# Nanobody substitutions against a YbjN domain-containing protein

The surface covered by the nanobody on this YbjN domain-containing protein took in several strands, with the helices and loops beside them. All structures and outcomes here were predicted computationally, and none was checked by experiment.

Target sequence: MSRSTSSEAIERGWDEPWYRIRSEGFEASFLPSDGEDLDEVCNVDVFVTMEDGSRWTATVFTVTEVERLMKLWAGTDEALGGRYFWVSDGLIVRDPGIDNMTAVITGLIENGEFSEVFQRVTNH

Starting binder: QLQLVESGGGLVQAGGSMRLSCAASGTIADLLVGWHRQAPGKQRELVAKIYGPVTYYDDSVKGRFTISRDNTKNTVYLQMNSLKVEDTAVYYCAALDKSRGEDFYWGQGTQVTVSS

Computed backbone of the complex, before any changes:
Amino acid sequence: MSRSTSSEAIERGWDEPWYRIRSEGFEASFLPSDGEDLDEVCNVDVFVTMEDGSRWTATVFTVTEVERLMKLWAGTDEALGGRYFWVSDGLIVRDPGIDNMTAVITGLIENGEFSEVFQRVTNH
Amino acid sequence: QLQLVESGGGLVQAGGSMRLSCAASGTIADLLVGWHRQAPGKQRELVAKIYGPVTYYDDSVKGRFTISRDNTKNTVYLQMNSLKVEDTAVYYCAALDKSRGEDFYWGQGTQVTVSS
């Protein structure tokens, strides 16, 4: 029997300032800018809550956004004038958009790579 | 719990410059810190944010505003150049500790008024 893939989302919507997407096996909560076109999101913080209740975080960038940042830094002293790009919880994707980023998260979970990419959130 | 206090706002002529400061009561090095603004009759909007070396700017302020931080003073700055009347708003500092969850800490805001 084929796996259901009806948009990979069961439920989605704003819970300001978060845009939340509930998918099979996880919920992703994105922090885009107000008024930002969700299909064009290219630099965004995200939390992922797994079925077991564990929470994870990453910052997701497109390749183009990484290049733009590094060029911007050429006019400053940041990262040796943009000679490198590094962020501890960074994930680089090819294409923009919340739907694409959610599909990438799904793929990372299915491939067993998710916990190598996302950082575990801890509560005290 | 973390407290944030904004300062540096006031009245400025269009085309002028102003620097806002956000002083934190604790360490900010590992925090996502942002400046938001709310103009009369409009919703609060993200203006700029900084997390590690990575910065973000709303399109309306790119090239004019610069966010920076001084971890030794636990302070985040917003340098605003080439100010326009439409930059008039209350500016709020906000911080998020991503390692601990989704809850933001907010300052009380500082007024920026740009006159023509």

Residues were numbered sequentially along each chain, without an antibody numbering scheme. Each design was built on and compared with the baseline, the best design up to that point.

## Design 1: L32K

Binder Leu32, in CDR1, lay against target Asp45. With L32K, predicted binding held steady, and the baseline stood. Lys32 formed a salt bridge to Asp45 while binder Lys49 lost its own, so one charge pair probably just replaced another.

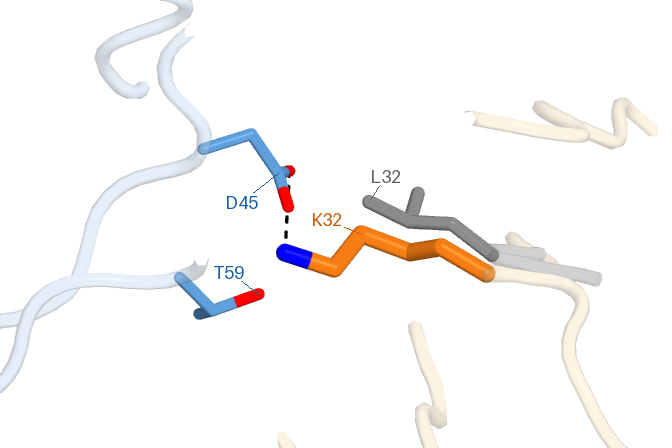
L32K, with the old side chain gray, the new one orange, and target Asp45 and Thr59 blue. Throughout, dashed lines are the polar contacts of just the one model drawn; a bond that most other predictions lack is treated as absent in the text.

## Design 2: Y56K

Binder Tyr56, in CDR2, touched and hydrogen-bonded to target Ser33. Y56K moved predicted binding up and joined the baseline. Lys56 paired with target Glu36, rested on target Asn43 and bonded to its backbone. A positive charge apparently suited this acidic loop.

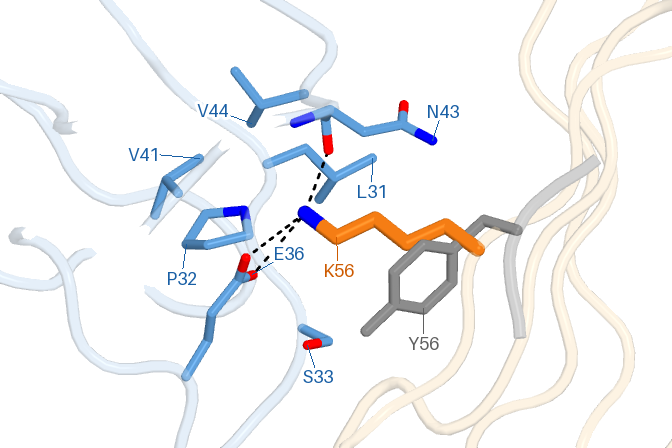
Y56K beside target Ser33, Glu36 and Asn43.

## Design 3: T55Y and G101L

Binder Thr55 (CDR2) bonded through its backbone to target Asn43, and binder Gly101 (CDR3) grazed target Phe47, Arg55 and Val121. The pair was a predicted setback and was dropped. Neither larger side chain added a contact. Despite gains elsewhere, binder Glu102 lost its hold on target Trp18 and Arg20, a possible cause that could not be assigned to either substitution.

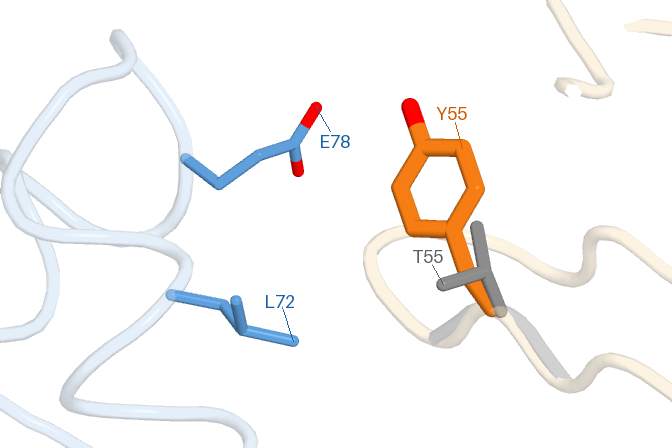
T55Y near target Leu72 and Glu78.

## Design 4: V54I and R100L

Binder Val54 (CDR2) sat against target Phe61, Leu69 and Trp73, while binder Arg100 (CDR3) brushed target Arg55, Val121 and Asn123. Modelled binding rose, and both substitutions were kept. Ile54 met target Phe61, Trp73, Phe85 and Val87, Leu100 made only glancing contacts, and binder Asp58 gained a hydrogen bond to target Ser33. Fuller hydrophobic packing may have helped, though neither substitution was tested alone.

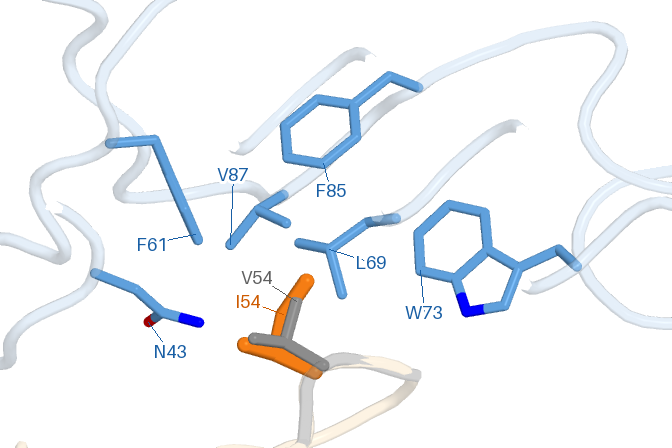
V54I among target Phe61, Leu69, Trp73, Phe85 and Val87.

## Design 5: Y51R

Binder Tyr51, in CDR2, only skimmed target Asp45, Thr59 and Asp89. Y51R put computed binding above the baseline and was carried forward. Arg51 formed a salt bridge with Asp89, and binder framework Arg69 gained one with target Glu78. These pairs plausibly outweighed a few contacts lost elsewhere.

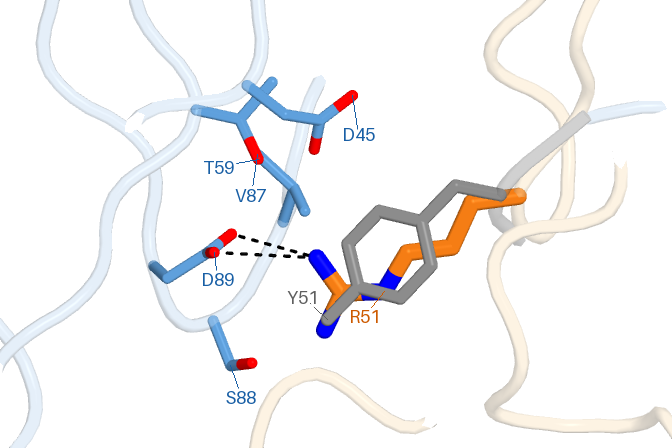
Y51R near target Asp45, Thr59 and Asp89.

## Design 6: K98H

Binder Lys98, in CDR3, engaged the target through salt bridges to Asp45 and Asp89, packing on Phe47 and Thr57, and hydrogen bonds to Thr59 and the Ala58 backbone. K98H was a large predicted setback and was discarded. His98 kept the packing and hydrogen-bonded to Asp45, but the other polar links vanished. Shorter and mostly neutral, histidine probably could not serve both aspartates.

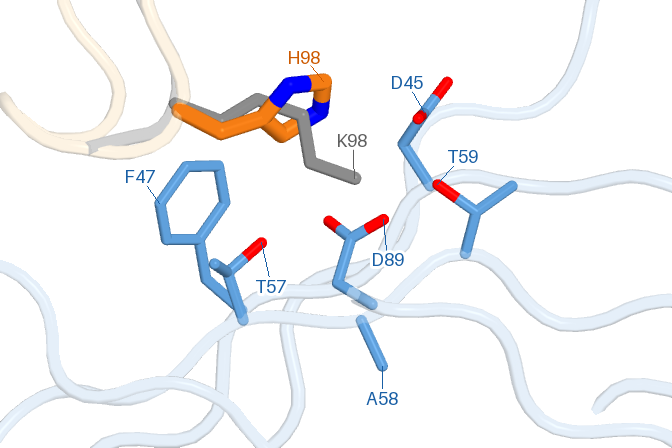
K98H among target Asp45, Phe47, Thr59 and Asp89.

## Design 7: R51W and K56D

Binder Arg51 and Lys56 paired with target Asp89 and Glu36, respectively. With both replaced, predicted binding dropped sharply, and the baseline stood. Trp51 merely leaned on Asp89, while Asp56 put negative charge near target Glu36 and Glu65. Lost salt bridges and added repulsion were the likely causes, in unknown shares.

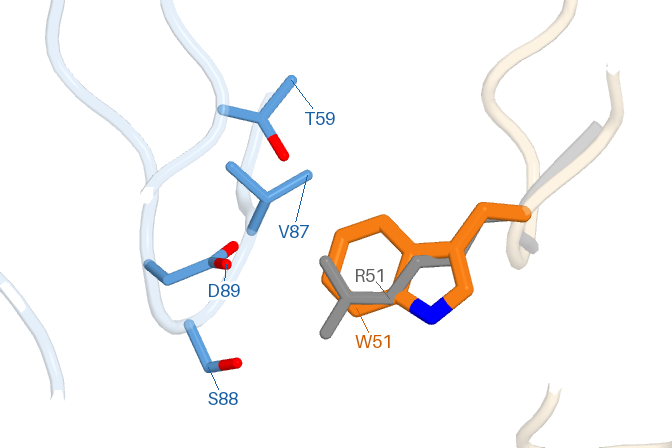
R51W beside target Val87, Ser88 and Asp89.

## Design 8: K49Y and F104Y

Binder Lys49 (CDR2) paired with target Asp45 and bonded to the backbone of target Leu31. Binder Phe104 (CDR3) covered target Pro17, Trp18 and Leu31. The substitutions left modelled binding far below the baseline and were dropped. Tyr49 offered Asp45 only a hydrogen bond, and Tyr104 retained only Pro17. Lost charge, lost packing or both could have been responsible.

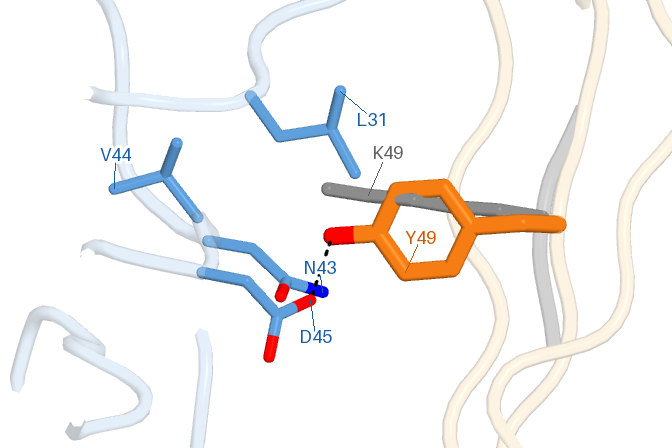
K49Y near target Leu31, Asn43 and Asp45.

## Design 9: L32I and F104V

Binder Leu32 rested on target Asp45, and binder Phe104 on target Pro17, Trp18 and Leu31. The prediction was a large setback, so neither substitution was kept. Ile32 scarcely reached Asp45, and Val104 had no stable target contact. These beta-branched side chains seemed to lack the necessary reach, though their effects were not separated.

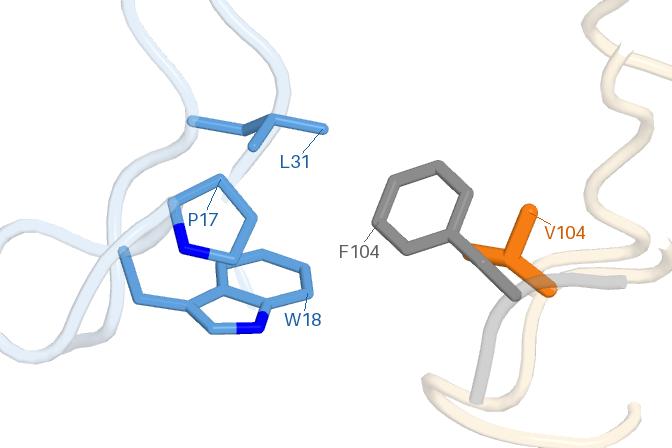
F104V with target Pro17, Trp18 and Leu31.

## Design 10: S99T

Binder Ser99, in CDR3, made backbone hydrogen bonds to target Thr122. With S99T, computed binding held level, and serine stayed. Thr99 preserved those bonds, which probably explained why an extra methyl group mattered little.

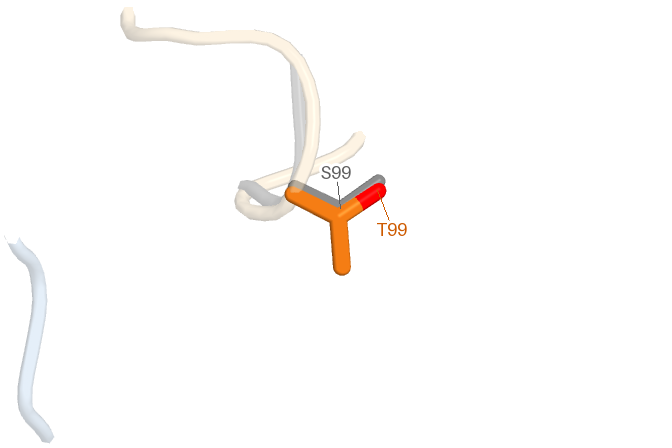
S99T, with no target residue near enough to draw.

## Design 11: Y57N

Binder Tyr57, in CDR2, lightly touched target Ser33. Y57N left predicted binding flat and was not adopted. Asn57 made the same faint contact, suggesting that the ring had contributed little.

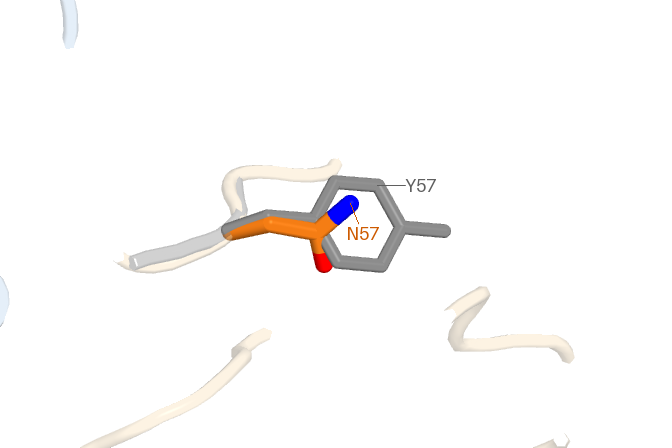
Y57N, with no target residue within drawing distance.

## Design 12: S99H

Binder Ser99 held target Thr122 through its backbone. S99H was a predicted setback and was discarded. His99 kept the backbone-to-backbone bond and gained contact with target Gln119, but lost the other link to Thr122. Binder Asp58 also lost hydrogen bonds to target Ser33 and Gly35, so the bulkier ring may have shifted the fit.

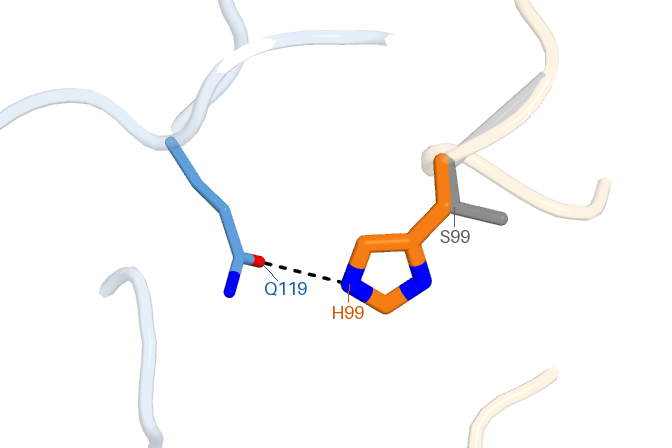
S99H beside target Gln119.

## Design 13: K49S and L96Y

Binder Lys49 linked target Asp45 and Leu31, while binder Leu96 (CDR3) lay on target Trp18 and Phe47. Modelled binding fell steeply with this pair, and the baseline stood. Tyr96 touched Leu31 and Phe47 and hydrogen-bonded to Asp45, but left Trp18. Ser49 made no lasting contact. Losing the salt bridge was again a plausible cause, but Lys49 was never replaced alone.

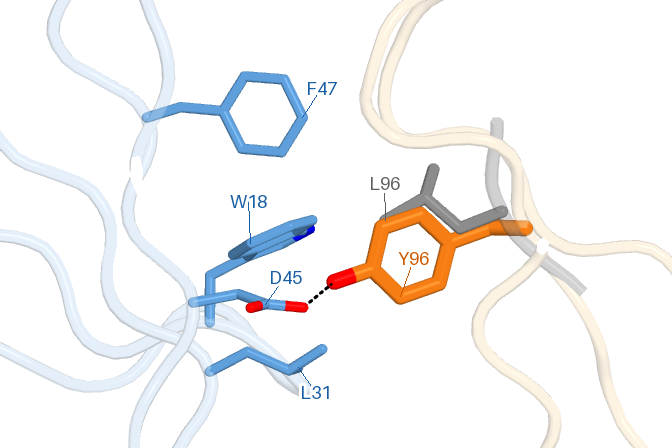
L96Y among target Trp18, Leu31, Asp45 and Phe47.

## Design 14: A29I and F104M

Binder Ala29 (CDR1) had no consistent target contact, whereas binder Phe104 spanned target Pro17, Trp18 and Leu31. Computed binding was level with the baseline, which was retained. Ile29 stayed off the target, and Met104 kept Pro17 and Leu31. Long, flexible methionine appeared able to stand in for the ring.

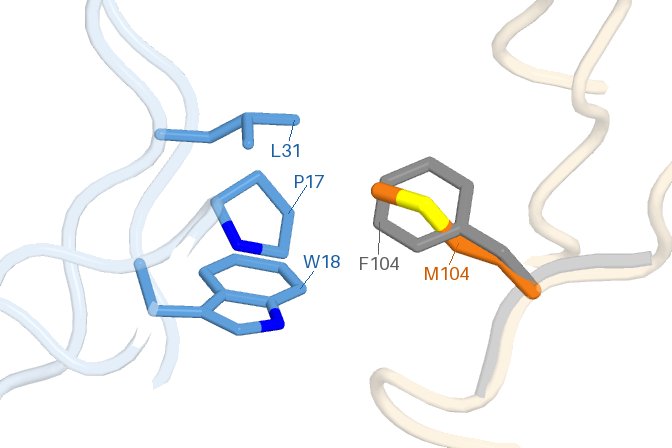
F104M near target Pro17, Trp18 and Leu31.

## Design 15: K98N and G101Y

Binder Lys98 bridged target Asp45 and Asp89, and binder Gly101 skirted target Phe47, Arg55 and Val121. The pair was a large predicted setback and was rejected. The binder could not be placed reliably, so contacts offered no explanation, although removing the Lys98 charge echoed K98H.

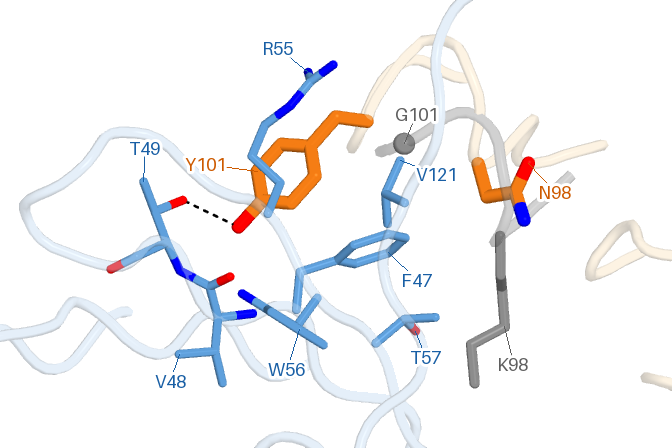
K98N and G101Y with target Phe47, Arg55, Thr57 and Val121.

## Design 16: F104I

Binder Phe104 lay across target Pro17, Trp18 and Leu31. With F104I, predicted binding dropped, and phenylalanine stayed. Ile104 missed Leu31, and binder Glu102 lost its salt bridge to target Arg55. Tyrosine and valine had also missed Leu31, whereas methionine reached it, suggesting that this contact mattered.

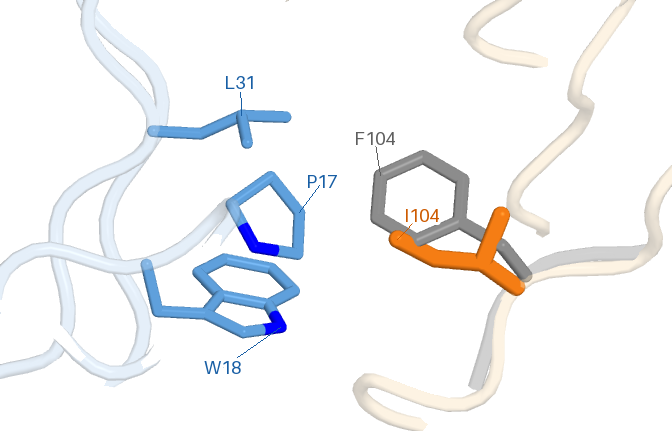
F104I beside target Pro17, Trp18 and Leu31.

## Design 17: E102F

Binder Glu102, in CDR3, paired with target Arg20 and Arg55 and lay against target Trp18 and Phe47. E102F took modelled binding below the baseline and was dropped. Phe102 touched Phe47 and Arg55, but a neutral ring probably could not make up for the salt bridges.

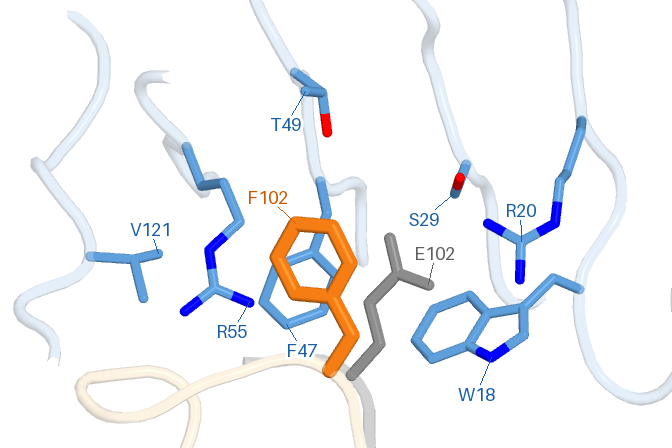
E102F among target Trp18, Arg20, Phe47 and Arg55.

## The resulting binder

Design 5, carrying Y51R, V54I, Y56K and R100L, was the best overall. It was predicted to bind far better than the starting binder, with a confidently modelled interface.

Final sequence: QLQLVESGGGLVQAGGSMRLSCAASGTIADLLVGWHRQAPGKQRELVAKIRGPITKYDDSVKGRFTISRDNTKNTVYLQMNSLKVEDTAVYYCAALDKSLGEDFYWGQGTQVTVSS

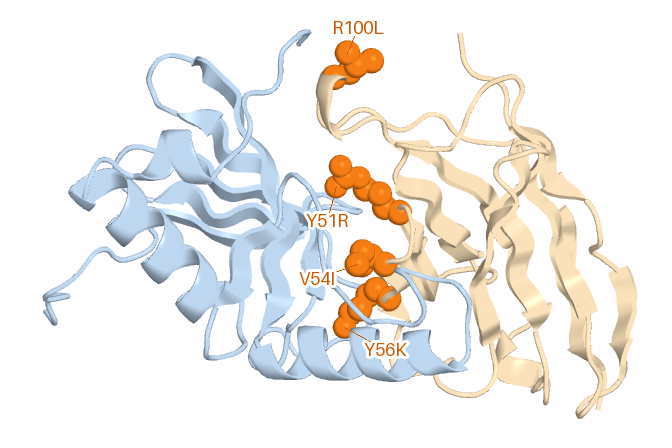
The whole complex, with the target pale blue, the binder pale orange and the substituted side chains as orange spheres.

## What the predictions favored

The predictions favored long, positive binder side chains facing the target's acidic residues: Arg51 at Asp89, Lys56 at Glu36, Lys49 at Asp45, and Lys98 between both aspartates. Where the target turned basic, at Arg20 and Arg55, they favored the negative charge of binder Glu102.

Hydrophobic contacts complemented these pairs. Binder Ile54 fitted the patch around target Phe61 and Trp73, and binder Leu96 covered target Trp18 and Phe47, though neither position was varied alone. Binder position 104 appeared to need a nonpolar side chain long enough to reach target Leu31, such as phenylalanine or methionine. At binder position 99, small residues preserved the backbone bonds to target Thr122.

The predictions argued against removing or reversing the paired charges, and against histidine at binder position 99 or beta-branched residues at 104. Offering target Asp45 another lysine brought no predicted gain when it displaced an existing partner.